# Minibinder substitutions against a Metamycoplasma helix-hairpin-helix protein

The target is a helix-hairpin-helix domain-containing protein from Metamycoplasma.

Target sequence: MTLYKIGKIINIDKDYVIFENNDVGELINIPDVKRFKEGETRKIFISSIENEYTKTTYGFEDIKELILFEDLISLQGIGPKKAMLLLNNGWKTIANWLADNYRDKIHSITYISPRAWGDISDYYSKKYQKWVENNFDPRLNNYWGTSWNNE

Starting binder: SEDERELERILRRAAGMSNEDAADHLFFKLGYAMYLARVVAAELRVFRLGEEEAERKRERLPVLLEVARRLFLAGMRRRRAWRAEQ

The two are predicted to dock like this:
């Protein structure tokens, strides 16, 4: 599994870049592409999502943005497409909206109903339980040995 | 700490809500606390942080995990109360 790549931004389009690393050009889907410039060398954090027919690569400027993307897509009603639409507004803005519980703003972009926000809160309670059961005990401070991908 | 002060603000606000709204609010804030904890853990694991910054993050992580635990327990209390109302 690839966490990040370092390479050159060769071309920028509306919702992706062509990224060159070790003489290999790769299409990486990236939100808020205005933050990048052609010709610059960047570290890009990677999330790859695949099924039996496709592999789609998503890229982010910061590990905090990558983790936010992974959390968003784990929510019912939010897939990669909706998560990218949210992140197009700037990932720091989205993190602040989530921290301040600005559900109406997020709804206007993703069309997630107010009732589905109750389902999202239930999801977090179940995720916390699984997090604790999966060897991540807050009282033992065993967070160094816990992979966030082993849920 | 600031995380503990924020928890106290969240708990005070939830106290003024219905059981259903309080549970939803508390579990949503739990989700954000878990996000912050994952960010701090990832930063400690992935980056070569300065000694002082790394120590601050090592100290913060247990606090965030305790905040998450308290939000979960508070949310569960309000959800059980709400179900008893049904």
């Amino acid at each position: 599994m690839t966490l990040y790549k370092i390479g050159k931004i060769i071309n920028i389009d509306k919702d992706y870049v062509i990224f060159e690393n070790n003489d290999v050009g790769e299409l990486i889907n990236i939100p808020d592409v205005k933050r990048f410039k052609e010709g610059e060398t960047r570290k890009i954090f990677i999330s790859s999502i695949e099924n039996e027919y496709t592999k789609t690569t998503y890229g982010f400027e910061d590990i905090k943005e990558l983790i936010l993307f992974e959390d968003l897509i784990s929510l019912q009603g939010i897939g990669p497409k909706k998560a990218m639409l949210l992140l197009n507004n700037g990932w720091k803005t989205i993190a602040n909206w989530l921290a301040d519980n600005y559900r109406d703003k997020i709804h206007s972009i993703t069309y997630i109903s107010p009732r589905a926000w109750g389902d999202i809160s239930d999801y977090y309670s179940k995720k916390y339980q699984k997090w604790v059961e999966n060897n991540f005990d807050p009282r033992l401070n065993n967070y160094w040995g816990t992979s966030w991908n082993n849920e | 700490s600031e995380d503990e002060r924020e928890l106290e603000r969240i708990l005070r606000r939830a106290a003024g809500m219905s059981n259903e709204d309080a549970a939803d609010h508390l579990f949503f804030k739990l989700g954000y606390a878990m996000y912050l904890a994952r960010v701090v853990a990832a930063e400690l694991r992935v980056f070569r942080l300065g000694e002082e910054e790394a120590e601050r993050k090592r100290e913060r992580l247990p606090v965030l995990l305790e905040v998450a635990r308290r939000l979960f327990l508070a949310g569960m209390r309000r959800r059980r109360a709400w179900r008893a109302e049904q």

None of these binders has been made or assayed; all structures and effects on binding are predictions.

## The binder's second and third helices

Tyr35Gln is predicted to bind more weakly than the starting design, which remains the baseline. Binder Tyr35, in helix 2, hydrogen-bonds to the backbone of target Lys64 and rests against Ile67 and Leu68. The variant cannot be placed reliably, but glutamine probably lacks the ring's reach and nonpolar surface.

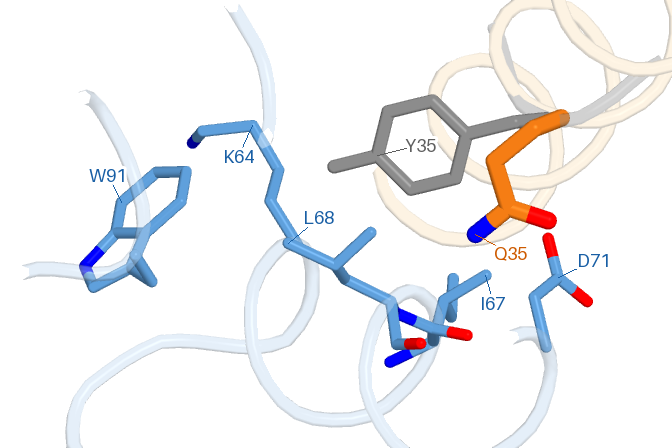
Tyr35Gln overlaid on the baseline pose near target Lys64, Ile67 and Leu68, with the old side chain gray, the new one orange and target residues blue. Each close-up shows one of several predicted models, with close polar atoms joined by dashes; the description keeps to bonds found in a majority of the models.

With Lys29Tyr and Phe72Met together, predicted affinity is much lower. Binder Lys29 hydrogen-bonds to the backbone of target Ala99, while Phe72, in helix 3, lies against target Ser125, Tyr128 and Gln129. No dependable pose emerges, and losing either the lysine's amine or the flat ring could be responsible.

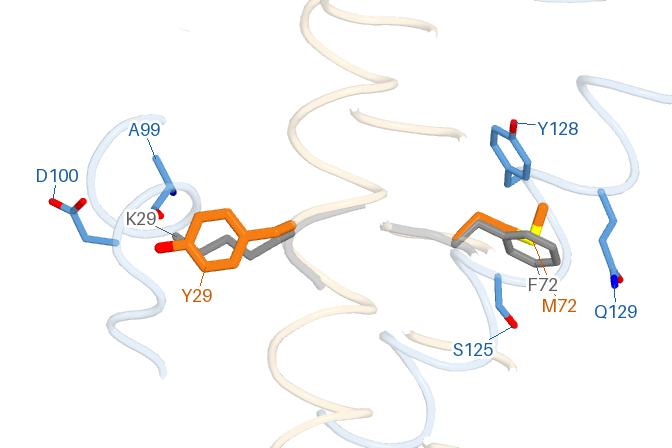
Lys29Tyr and Phe72Met overlaid on the baseline pose near target Ala99, Ser125, Tyr128 and Gln129.

Val46Ile leaves predicted affinity essentially unchanged and is not kept. In helix 2, valine touches target Leu3, and the longer isoleucine also reaches Ile63 and Trp144. Binder Met34 meanwhile loses contact with target Tyr124, which may offset the gain.

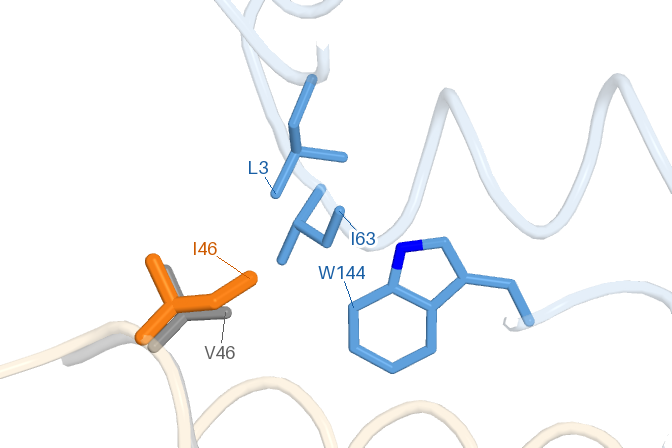
Val46Ile with target Leu3, Ile63 and Trp144.

Met34Leu combined with Leu65Tyr is predicted to diminish binding. Binder Met34 sits among target Tyr124, Tyr128 and Trp131, and Leu65, in helix 3, meets target Trp131, Phe136 and Pro138. The variant's placement is uncertain. Branched leucine may fit between the rings less well than flexible methionine, or tyrosine may be too bulky.

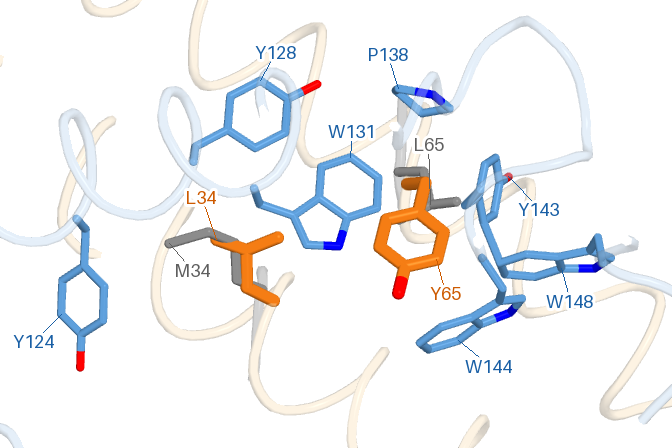
Met34Leu and Leu65Tyr with target Tyr124, Tyr128, Trp131 and Pro138.

## The loop and the salt bridges

The modelled interface improves with Phe47Tyr, which becomes the baseline. This binder loop residue keeps its ring against target Phe45 and Ile63, and now hydrogen-bonds to Asp62 and the Ile63 backbone. The hydroxyl probably helps by adding polar anchoring to existing packing. Elsewhere, binder Arg79 gains a hydrogen bond to target Ser125, and binder Val46 leaves target Leu3.

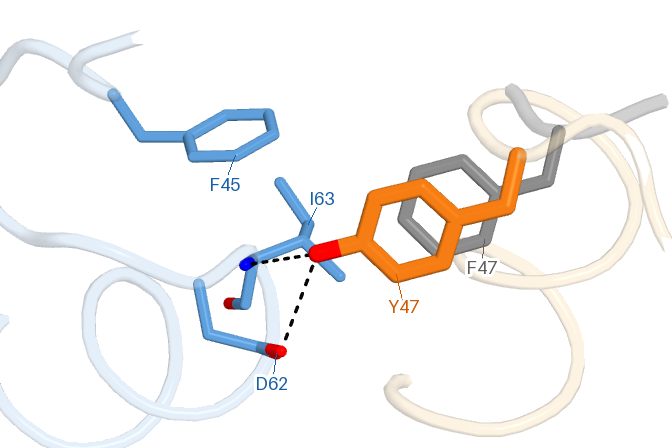
Phe47Tyr with target Phe45, Asp62 and Ile63.

Arg79Asp is predicted to bind far more weakly. In helix 3, the arginine forms a salt bridge with target Asp122 alongside its bond to Ser125. The variant has no reliable pose, but a short, negative side chain would be expected to forfeit the bridge and could repel Asp122.

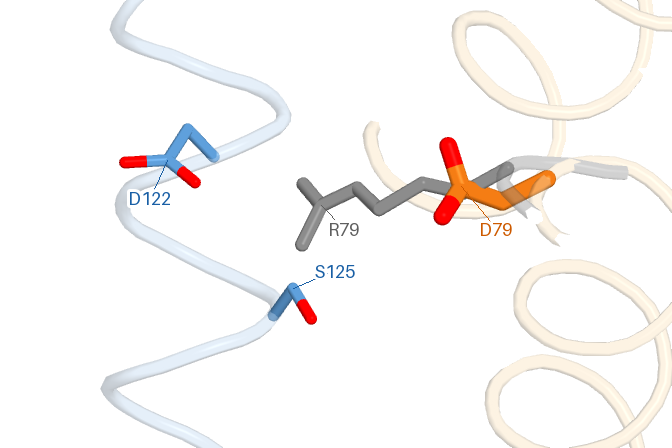
Arg79Asp with target Asp122 and Ser125.

Glu43Ala sharply lowers predicted affinity. The glutamate, in helix 2, pairs with target Lys64, which a methyl group cannot do. Although the variant's position is unresolved, the result suggests that this salt bridge matters.

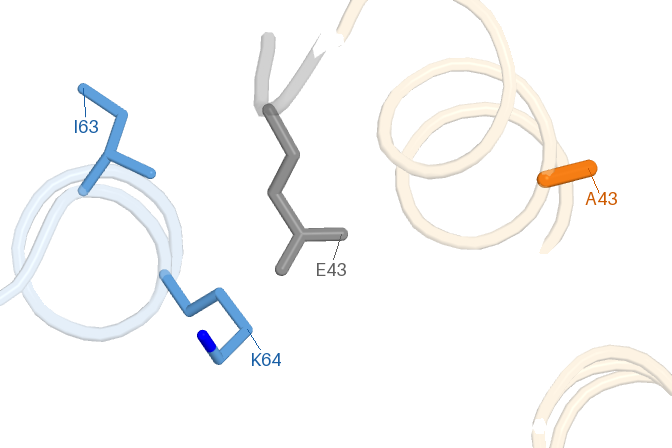
Glu43Ala overlaid on the baseline pose near target Ile63 and Lys64.

## Side chains across the binder's helices

The modelled interface deteriorates greatly with Arg69Val. The arginine, in helix 3, only grazes target Tyr128, and valine only grazes Trp131, so contacts do not explain the loss. Valine's weaker helix preference or the missing charge might contribute.

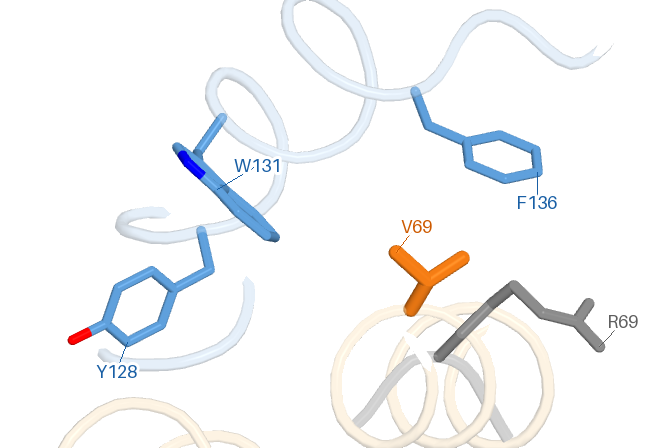
Arg69Val with target Tyr128, Trp131 and Phe136.

Leu65Ile makes little difference to predicted binding and is not adopted. In this baseline the leucine rests on target Pro138, whereas isoleucine meets Phe136. The site appears to accept either of these equally sized aliphatic side chains.

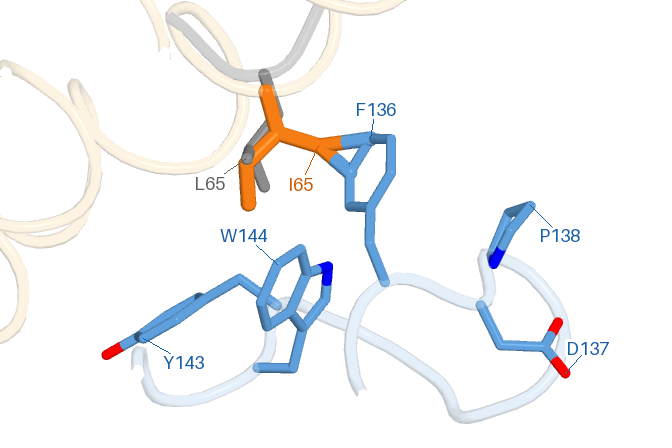
Leu65Ile with target Phe136 and Pro138.

For Phe27Tyr with Ala42Lys, predicted affinity falls steeply. Both are in helix 2, where Phe27 lies against target Ser121 and Ser125, and Ala42 sits at the edge of contact with target Ile63, Ile67 and Trp144. The complex is not modelled with confidence. A long, charged lysine seems ill suited to those nonpolar neighbors, but the new hydroxyl could also interfere.

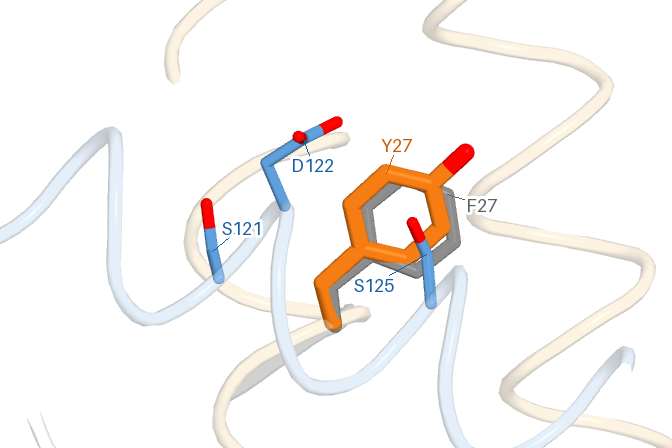
Phe27Tyr overlaid on the baseline pose near target Ser121, Asp122 and Ser125.

Asp24Asn is predicted to boost binding and joins Tyr47 in the baseline. In helix 2, asparagine retains the hydrogen bond to target Ser121 and also packs against it. A neutral amide may be cheaper to bury than a carboxylate, particularly near the target's acidic Asp122.

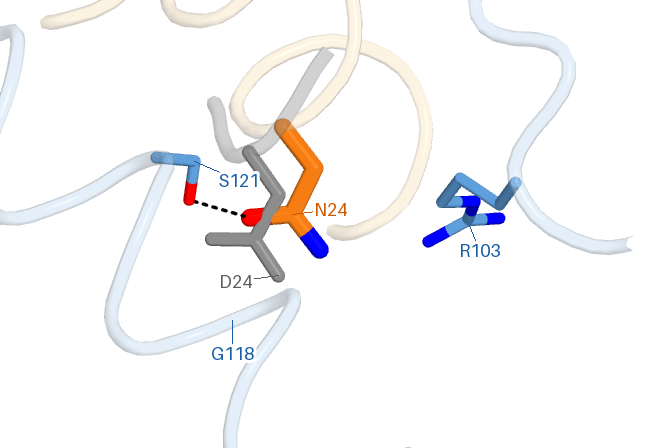
Asp24Asn with target Arg103, Gly118 and Ser121.

Phe28Gly together with Leu73Glu is predicted to bind more weakly. Binder Phe28, in helix 2, contacts target Asn101, Trp117 and Ile120, while glycine scarcely reaches Asn101. Position 73 has no persistent target contact in either form. Elsewhere, binder Met34 gains target Lys127 and binder Leu65 loses target Pro138. The missing ring is a plausible cause, though it is not tested alone.

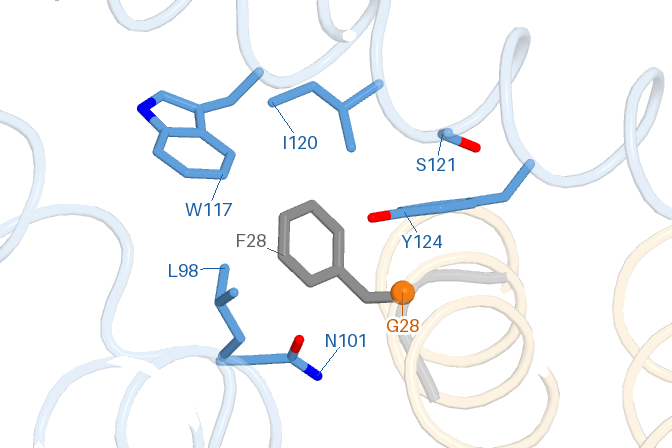
Phe28Gly with target Asn101, Trp117 and Ile120.

Predicted affinity holds about level with Ile10Val, and the baseline stays as it is. Neither side chain in helix 1 engages the target consistently. A hydrogen bond from binder His25 to target Asn101 disappears without evident cost.

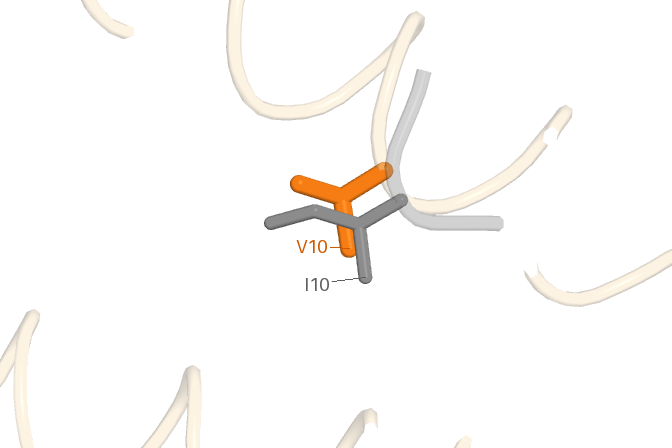
Ile10Val, with no target residue near enough to be drawn.

## Helix 2 and its neighbors

Arg45Gln with Ala68Pro is predicted to bind more tightly, and both enter the baseline. In helix 2, Arg45 brushes target Asn142, and glutamine similarly brushes Asn141 and Trp144. In helix 3, Ala68 contacts target Tyr128, and proline adds Trp131. Proline often strains helices, but its ring can pack well on aromatic faces, which may help here; the effects of the two substitutions cannot be separated. Binder Ala42 also gains target Ile63, binder Asn24 switches to a backbone hydrogen bond with target Ser121, and binder Lys29 loses a salt bridge to target Asp100.

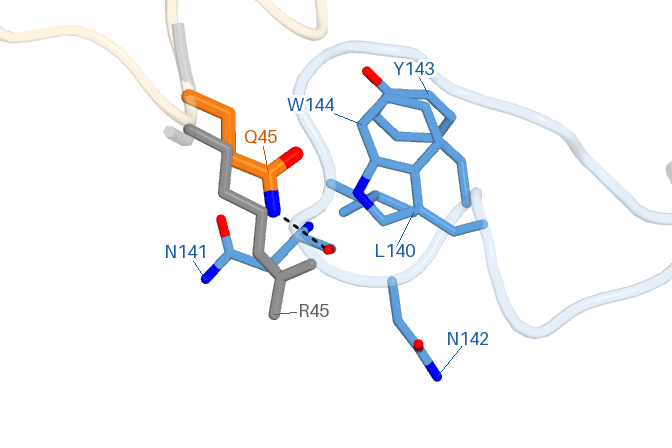
Arg45Gln with target Asn141, Asn142 and Trp144.

Tyr32Phe with Val39Asp is predicted to diminish binding severely. In helix 2, Tyr32 rests on target Leu98 and Ala99, and Val39 on target Lys64 and Ile67. No trustworthy pose is obtained. A carboxylate against Ile67 could be costly even with Lys64 nearby, although the lost tyrosine hydroxyl may also matter.

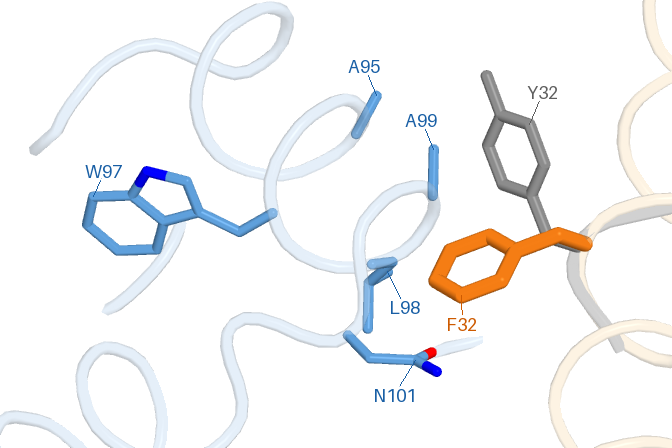
Tyr32Phe overlaid on the baseline pose near target Ala95, Leu98 and Ala99.

With Tyr47Trp, the modelled interface deteriorates markedly. Tryptophan keeps the contacts with target Phe45 and Ile63 and adds Lys43, but the hydrogen bonds to Asp62 and the Ile63 backbone vanish. Binder Ala42 loses target Ile63, while binder Val46 and Tyr32 gain target Ile63 and Ala95, respectively. A larger ring apparently cannot replace a well-placed hydroxyl.

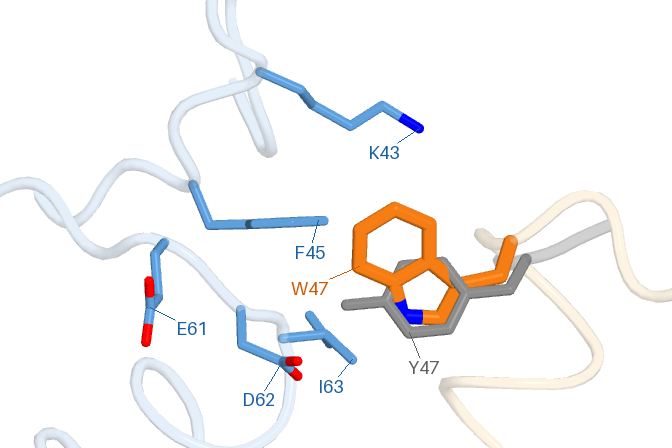
Tyr47Trp with target Lys43, Phe45, Asp62 and Ile63.

Predicted affinity is much lower for Ala42Val with Leu65Phe. Valine keeps target Ile63 and exchanges Trp144 for Ile67 and Tyr143, while phenylalanine adds target Phe136 to Trp131 and Pro138. Among other rearrangements, binder Val39 loses its packing on target Ile67, and binder Glu43 its packing on target Lys64. Extra bulk at either position may be unseating helix 2.

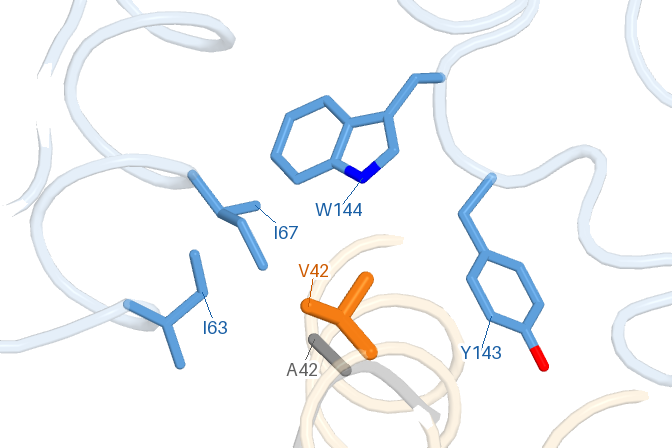
Ala42Val with target Ile63, Ile67, Tyr143 and Trp144.

Gln45Glu is predicted to bind far more weakly. Glutamine's glancing contacts with target Asn141 and Trp144 give way to a faint one with Arg139. The binder shifts, and its Val39, Ala42 and Glu43 lose packing on target Ile67, Ile63 and Lys64, respectively. A negative charge seems unfavorable here, though the local contacts do not show why.

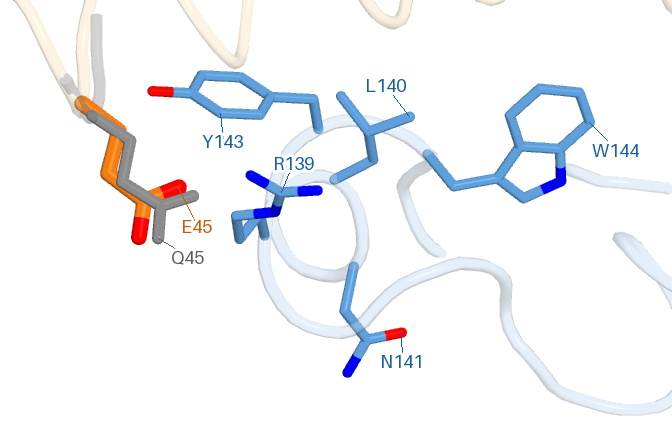
Gln45Glu with target Arg139, Asn141 and Trp144.

## What the target favors

The best design carries Asp24Asn, Arg45Gln, Phe47Tyr and Ala68Pro. Its interface is modelled with confidence, and its predicted affinity is much higher than that of the starting binder.

Final binder: SEDERELERILRRAAGMSNEDAANHLFFKLGYAMYLARVVAAELQVYRLGEEEAERKRERLPVLLEVPRRLFLAGMRRRRAWRAEQ

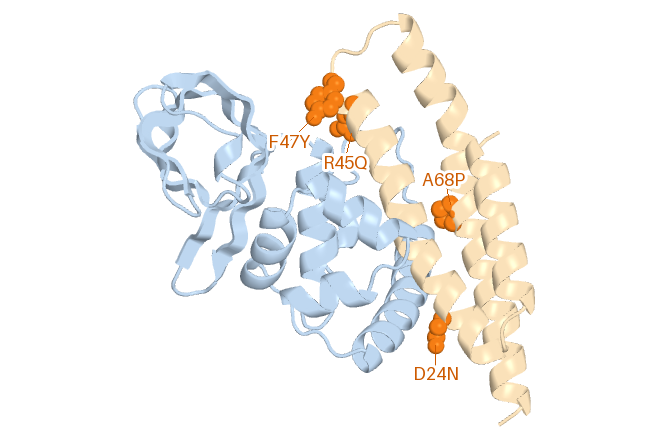
The final complex, with the target pale blue, the binder pale orange and the side chains that differ from the start as orange spheres.

The predictions favor an interface carried by helix 2, the following loop and helix 3. The clearest preferences are for binder Tyr35 against target Lys64, Ile67 and Leu68; Tyr47 bonding to target Asp62 and the Ile63 backbone; and neutral Asn24 at target Ser121. Opposite charges should stay paired: binder Glu43 with target Lys64, and binder Arg79 with target Asp122. Binder Arg38 also pairs with target Asp71, but is never varied.

Evidence from paired substitutions is less direct. It favors keeping the binder's aromatic rings at 27, 28, 32 and 72, Lys29, flexible Met34, nonpolar Val39 and small Ala42, and adopting Gln45 with Pro68. Binder positions 46 and 65 tolerate isoleucine.

The models argue against tryptophan at 47, glutamate at 45, valine at 69 and aspartate at 79, and more tentatively against charge at 39, bulk at 42 and aromatic rings at 65. Added contacts alone do not ensure higher predicted affinity; shape and polarity must also suit the site.